Student: The target is a bacterial MoaD/ThiS family protein: MSRNGVTLKFYGPWQRAAGVEELFMPQDGVTTVRCLLKKLEARCGEEFSSHGEGLVCLYDSEKGPRALDLDEEILPGSTILFLGIVESG

The starting nanobody, numbered sequentially along its chain, is: QWQLVESGGGLVQAGGSLRLSCTASGFTSRIYLMGWYRQTAGNEREWVAFITSGGNPVYADSVKGRFTISRDNAKNTVYLQMNSLKPEDTAVYYCAALVRRGGPEFHWGQGTPVTVSS

A model of the two together, with the target as the first chain:
Amino acid sequence: MSRNGVTLKFYGPWQRAAGVEELFMPQDGVTTVRCLLKKLEARCGEEFSSHGEGLVCLYDSEKGPRALDLDEEILPGSTILFLGIVESG
Amino acid sequence: QWQLVESGGGLVQAGGSLRLSCTASGFTSRIYLMGWYRQTAGNEREWVAFITSGGNPVYADSVKGRFTISRDNAKNTVYLQMNSLKPEDTAVYYCAALVRRGGPEFHWGQGTPVTVSS
Repeated sequence: MSRNGVTLKFYGPWQRAAGVEELFMPQDGVTTVRCLLKKLEARCGEEFSSHGEGLVCLYDSEKGPRALDLDEEILPGSTILFLGIVESG
Repeated sequence: QWQLVESGGGLVQAGGSLRLSCTASGFTSRIYLMGWYRQTAGNEREWVAFITSGGNPVYADSVKGRFTISRDNAKNTVYLQMNSLKPEDTAVYYCAALVRRGGPEFHWGQGTPVTVSS
């Protein structure tokens, strides 16, 4: 079983668009949010990443979630959170 | 103005429980996550828990099974129920929100001290 890849967890509108709560995506080496979104669009439809105001974060068990830039390197073994937004007030 | 106000900290014996509250007040901010961090003197803030906009909790390994985060969306309030407290849980607990202001940005409360005596 390959351990090289990233775990994707989907919340809110991302979960509805992905059709699953969690997906393991095999990767040889590092990836980026841009690359993951292209793969997800291929899997789920070109409109997957058009949820507007969503946020993609790296999960860190000690430091908590950290927002990722589109081209920031993501190491294999990482867990990536796809978060929706709620309006305050 | 947009603010985070914590309450519920105090002194408790090991094995005891406390419930922290954090209320977000203000308008127009868009919130991805609300949660809690804690800090001891001389150290960086350590993540404790967060809850997503849909109400999904996520916990740091050190508190999993002992702490429960929940939210009341009508009141813009999150709660941290802390059970089976240990002296290692002694810290200043900060409410945090990850919000959209142009880009993603963390906002912090003033902190509420928690002391767990042995």

Tutor: All structures and effects here are a model's predictions, plausible but never measured.

Student: If the binder carries R30S and L33Q, does binding get stronger?

Tutor: No, it is predicted to weaken greatly. In CDR1, binder R30 forms a salt bridge with target E53 and rests against I85, while binder L33 grazes target P65 and L83. The variant has no reliable bound arrangement, so neither edit can be singled out.

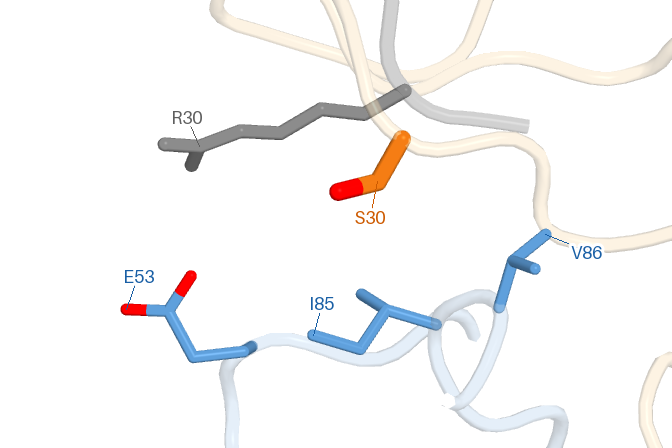
R30S near target E53, I85 and V86, with the old side chain gray, the new one orange and target residues blue. Each close-up shows one of several predicted models, with close polar atoms joined by dashes; the text follows the consensus of the predictions, so the two can differ.

Student: Compared with the running best, still the starting design, do S29V and Y32L improve binding?

Tutor: No, predicted binding declines. Binder Y32 hydrogen-bonds to the target's E53 backbone and lies against its G54, L55, G84 and I85. Leucine, smaller and without a hydroxyl, keeps only L55 and I85, which may explain the loss. Binder position 29 also loses its faint contacts.

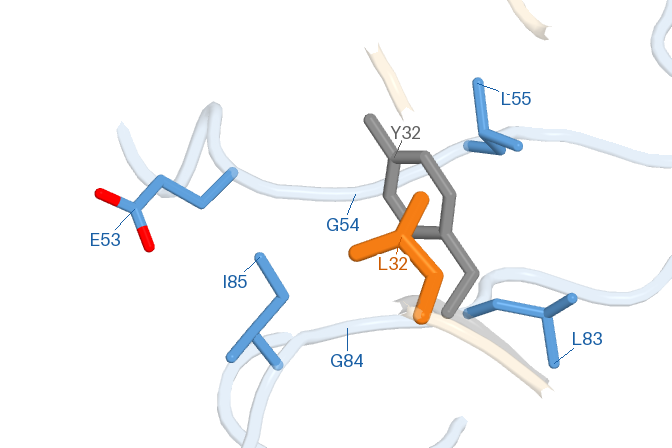
Y32L beside target E53, G54, L55, G84 and I85.

Student: What is the expected effect of R30N with S53F?

Tutor: Essentially none is expected. Binder N30 keeps target I85 but gives up the E53 salt bridge, and in CDR2 the phenylalanine meets target V86 as serine does. That bridge seems dispensable here.

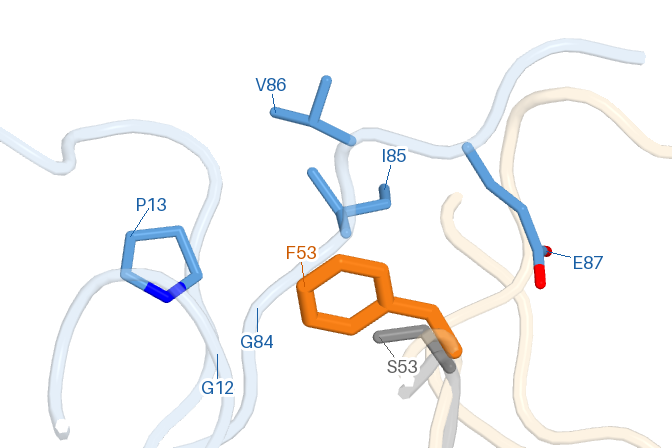
S53F near target I85, V86 and E87.

Student: Does N56D leave binding unchanged?

Tutor: Yes, it is predicted to be about unchanged. Both similarly shaped side chains lie against target Y11, so this CDR2 site appears to tolerate a negative charge. A new salt bridge from binder E44 to target K63 brings no evident benefit.

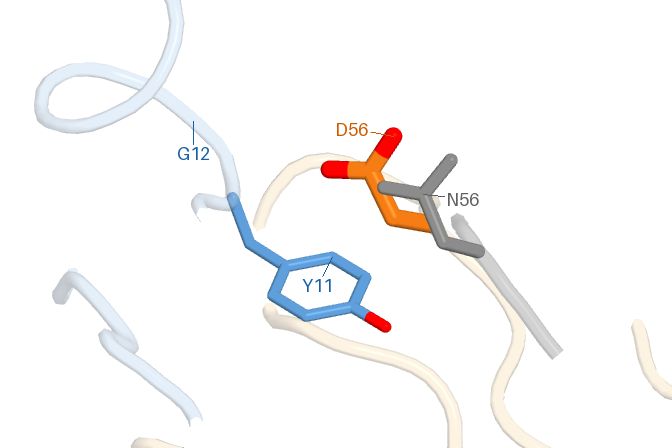
N56D beside target Y11 and G12.

Student: What's the likely effect of G26N with R100E?

Tutor: Likely no real change. Binder position 26 has no lasting contact either way. In CDR3, reversing the charge at 100 keeps target I85 but loses E53, perhaps through repulsion, and binder Y32 loses its hydrogen bond to that glutamate's backbone.

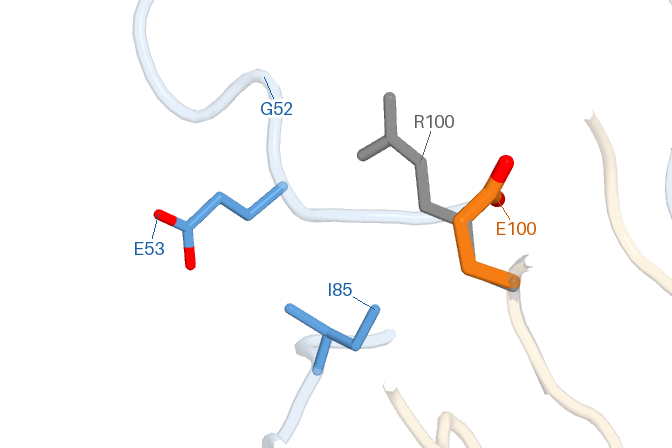
R100E near target G52, E53 and I85.

Student: If the binder carries S29R and R30Y, does it bind more strongly?

Tutor: No, modelled binding stays about the same. Binder R29 gains a backbone-to-backbone hydrogen bond with target S88, while binder Y30 replaces the salt bridge with packing against target E53, I85 and E87. Gains and losses may cancel.

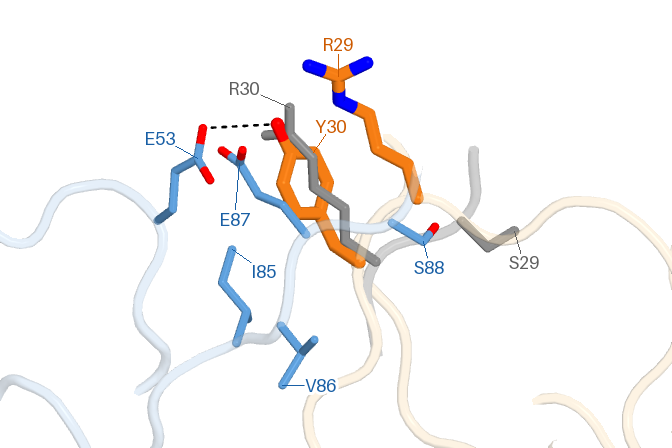
R30Y and S29R near target E53, I85, E87 and S88.

Student: Does the version with N56D and P104W improve on the running best?

Tutor: Yes, predicted binding improves, and both edits carry forward. Binder D56 stays against target Y11. In CDR3, tryptophan meets target L55 and A67 as proline does, but offers a much broader nonpolar face. The pose shifts: binder L33, W47 and T52 gain target L55, P65 and L83, respectively. Meanwhile binder Y32 loses its hydrogen bond, and binder F50 and T52 leave target L81 and Y11. Since N56D alone is neutral, the tryptophan probably drives the gain, though the two could cooperate.

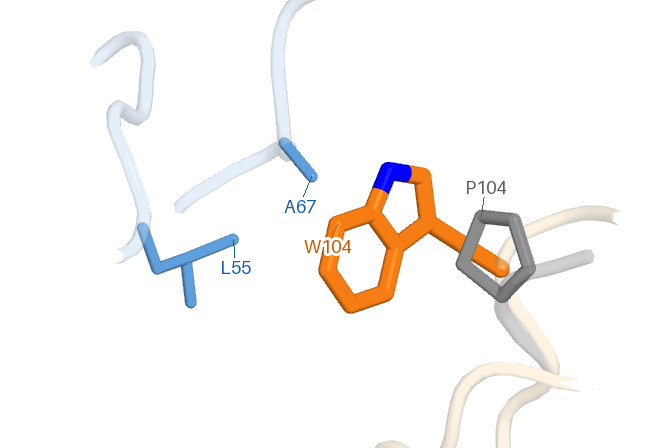
P104W beside target L55 and A67, with the old binder laid onto the new pose.

Student: What effect is expected from Y59W in the binder?

Tutor: No appreciable effect is expected. This residue hydrogen-bonds to the target's own Y59 through its backbone, which either side chain allows.

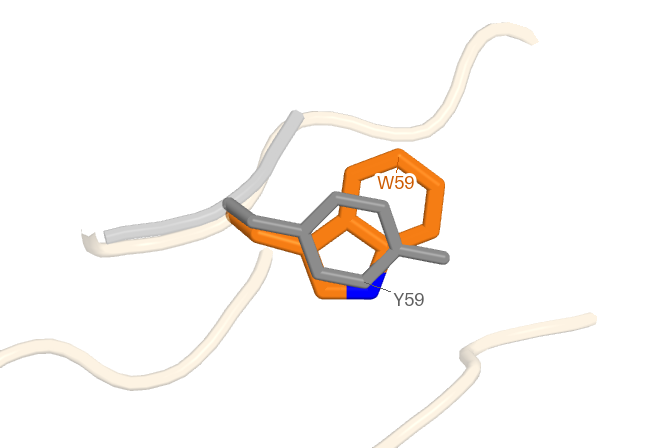
Binder Y59W, with no target residue close enough to draw.

Student: Do R30Y and D56G leave binding unchanged?

Tutor: No, computed binding goes down. Without a side chain, binder G56 loses target Y11, and binder position 30 moves from target I85 to V86. Binder Y32 makes the same move, and binder W47 loses target K63. Uncovering Y11 is a plausible cause, but the edits are not separated.

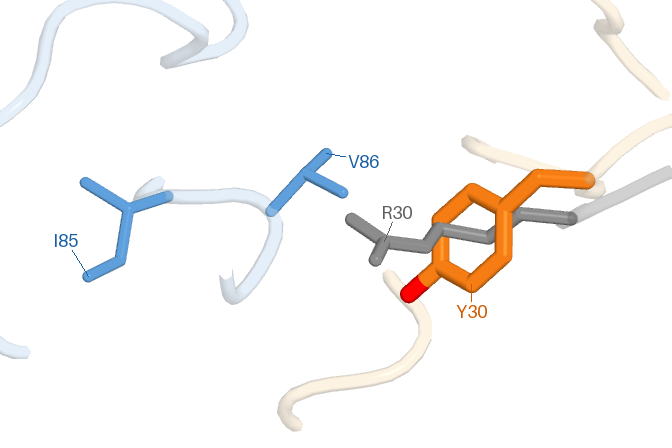
R30Y near target I85 and V86.

Student: What's the likely effect of L33V with V58N?

Tutor: Likely a large loss in binding. Binder L33 sits against target L55, and binder V58 against target Y59 and L81. Shortening one and making the other polar could undermine two hydrophobic contacts, but the variant cannot be placed reliably enough to tell.

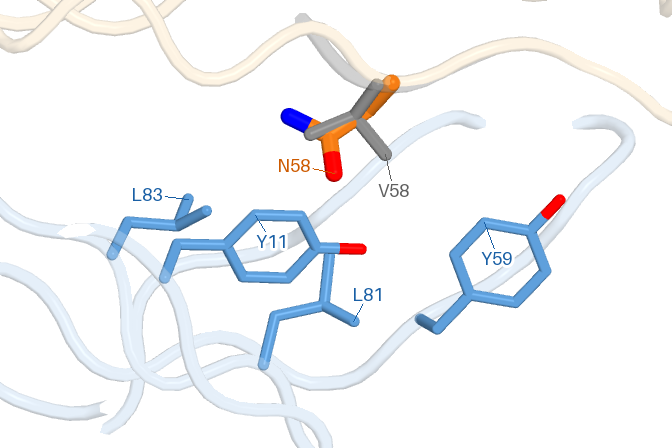
V58N near target Y11, Y59, L81 and L83, with the variant laid onto the earlier pose.

Student: If the binder carries F50W and G54R, does binding strengthen?

Tutor: No, it is predicted to weaken instead. The larger ring at binder position 50 still meets target P65. Binder G54, however, has a backbone hydrogen bond with target I85, which arginine trades for contact with target P13. Two hydrogen bonds to target Y59 also disappear. Added bulk at either site may unsettle CDR2.

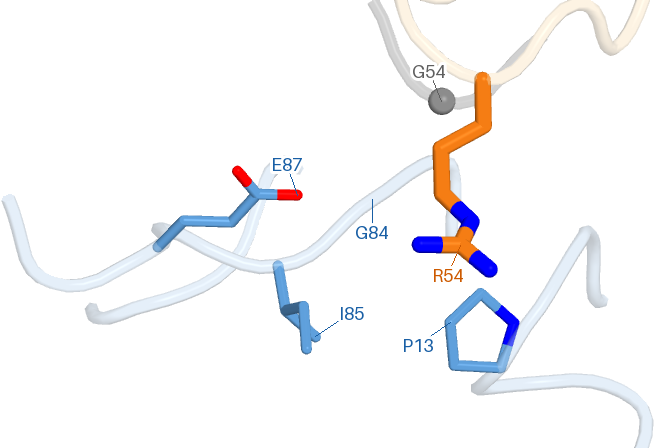
G54R near target P13, G84, I85 and E87.

Student: Against the running best, do T52S and W104F improve binding?

Tutor: No, predicted binding is on a par. Binder S52 keeps the hydrogen bond to the target's G84 backbone but loses L83, and binder F104 still covers target L55 and A67. Binder R30 regains its salt bridge and binder G54 bonds to target G84, without net benefit.

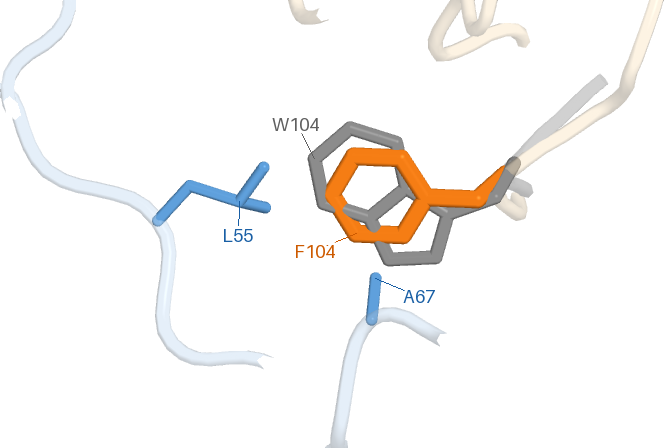
W104F beside target L55 and A67.

Student: What is the expected effect of Y32W with L98F?

Tutor: Little effect is expected. Binder W32 spreads beyond target I85 to G54, L55, G84 and V86, and in CDR3, F98 turns a glancing contact with target L55 into packing against L55 and A67. Yet binder R30 and V58 lose target I85 and L81, possibly offsetting the wider coverage.

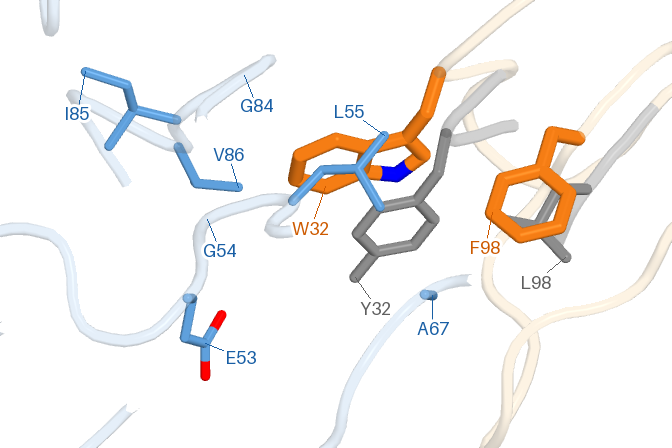
Y32W and L98F near target G54, L55, A67, G84, I85 and V86.

Student: Does S53F alone leave binding unchanged?

Tutor: Yes, it is about unchanged in the prediction. Binder S53 hydrogen-bonds to the target's I85 backbone, whereas phenylalanine finds no stable partner. Binder L98 gains target L55 as binder V58 loses target L81. The contacts do not clearly explain why losing the bond costs so little.

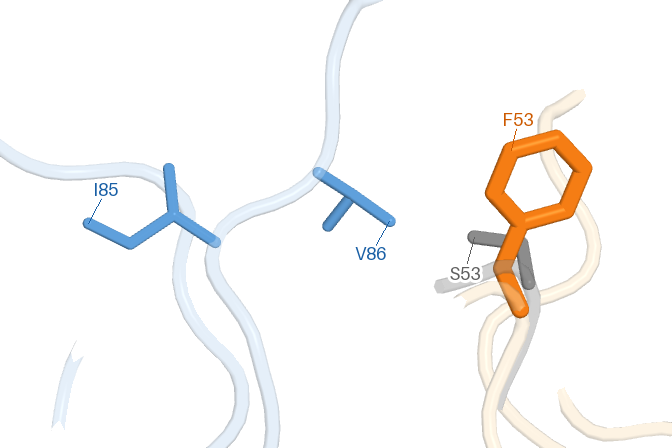
S53F near target I85 and V86.

Student: What's the likely effect of R30S with D56N?

Tutor: Likely a loss in binding. Binder N56 keeps target Y11, but the short serine at 30 loses target I85, as does binder Y32. Binder V58 also leaves target L81. Reduced cover of these hydrophobic residues may be responsible, though neither edit is isolated.

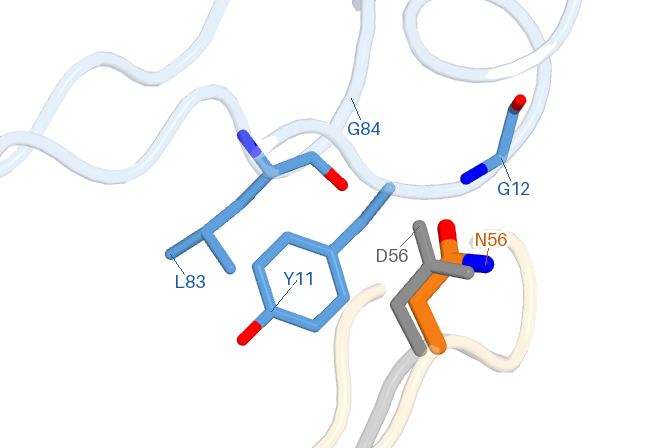
D56N near target Y11, G12, L83 and G84.

Student: If the binder carries just T52S, does binding get stronger?

Tutor: Yes, it is predicted to get stronger, and T52S joins the running best. Serine lacks threonine's methyl group and loses target L83, but retains the hydrogen bond to the target's G84 backbone. Binder G54 now bonds to that backbone too, so the smaller residue may let CDR2 settle better. Framework W47 swaps a hydrogen bond with the target's E62 backbone for one with S61. The same edit brings no gain alongside W104F, suggesting that tryptophan suits position 104 better.

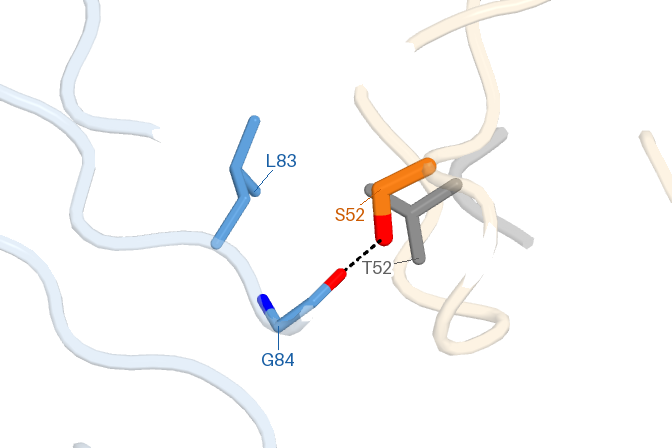
T52S beside target L83 and G84.

Student: Compared with this running best, do G54R and W104L improve binding?

Tutor: No, predicted binding declines sharply, and no dependable pose emerges. Binder G54 bonds backbone to backbone with target G84, while binder W104 covers target L55 and A67 and hydrogen-bonds to D69. Leucine's side chain cannot make that bond, and arginine may disfavor a backbone shape that glycine allows. Either edit could contribute.

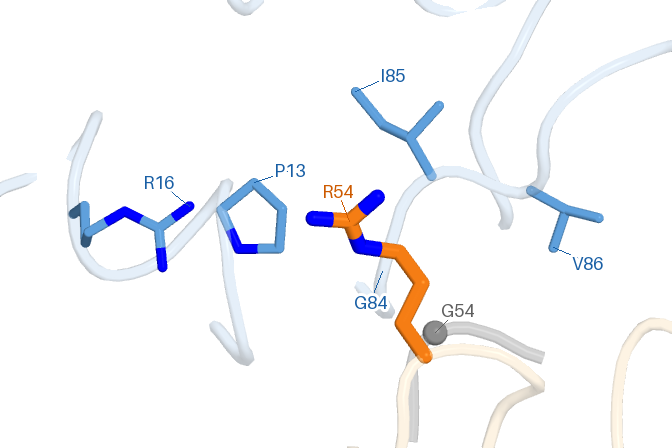
G54R near target P13, R16, G84 and I85.

Student: What effect is expected from R30G with S53G?

Tutor: They are expected to diminish binding. Binder R30 only brushes target I85, V86 and E87, and glycine loses even that. Binder S53 hydrogen-bonds to the target's V86 backbone, whereas glycine merely skims the loop. The missing bond or extra flexibility could matter, although the neutral S53F trials suggest that serine itself is not always needed.

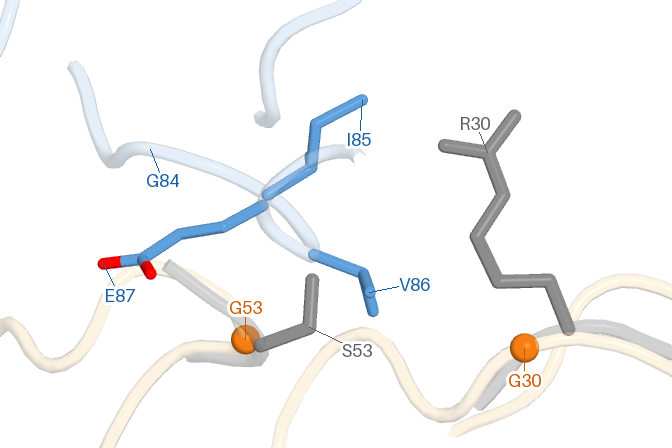
S53G and R30G near target G84, I85, V86 and E87.

Student: Do R30H and F50I leave binding unchanged?

Tutor: No, predicted binding goes up, and both edits are kept. Binder H30, like arginine, only grazes the target loop around I85 and V86, and binder I50 keeps target P65 with a smaller hydrophobic side chain. Binder W104 gains a hydrogen bond to the target's L68 backbone. That hints at better seating, but the edited residues' own contacts do not explain the gain.

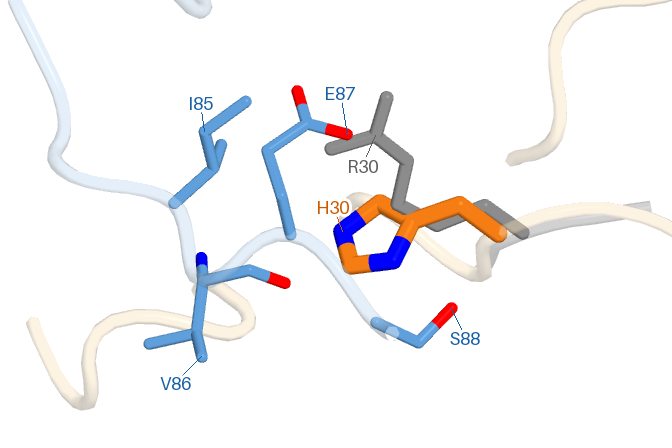
R30H near target I85, V86, E87 and S88.

Student: Which design is best overall?

Tutor: The one carrying R30H, F50I, T52S, N56D and P104W. It has a confidently modelled interface and is predicted to bind far better than the start: QWQLVESGGGLVQAGGSLRLSCTASGFTSHIYLMGWYRQTAGNEREWVAIISSGGDPVYADSVKGRFTISRDNAKNTVYLQMNSLKPEDTAVYYCAALVRRGGWEFHWGQGTPVTVSS

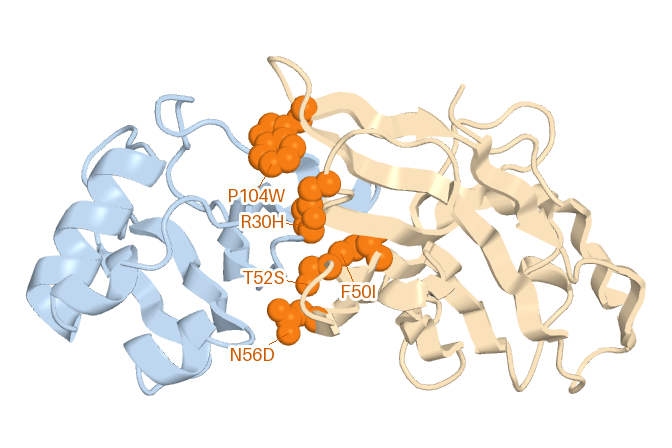
The final complex, with the target pale blue, the binder pale orange and side chains that differ from the start as orange spheres.

Student: What does this target want from a binder?

Tutor: The predictions favor hydrophobic cover for target L55 and A67, best supplied by tryptophan at binder 104, which also hydrogen-bonds to target L68 and D69. Binder Y32 and L33 share the cover of L55, and binder R100 forms a salt bridge with target D69. Framework W47 lies along the target stretch from Y59 to P65, with nonpolar binder I50 and V58 against target P65 and L81.

Along the target backbone from G84 to V86, they favor small CDR2 residues that hydrogen-bond: serine at 52, glycine at 54 and, less strictly, serine at 53. Binder 56 appears to need a side chain that reaches target Y11, as aspartate does.

They give little reason to pursue a salt bridge with target E53 or to enlarge rings indiscriminately. Binder edits to avoid include leucine at 32 or 104, arginine at 54, glycine at 53 or 56, and shorter or polar replacements for L33 and V58, although each of those warnings comes from paired edits.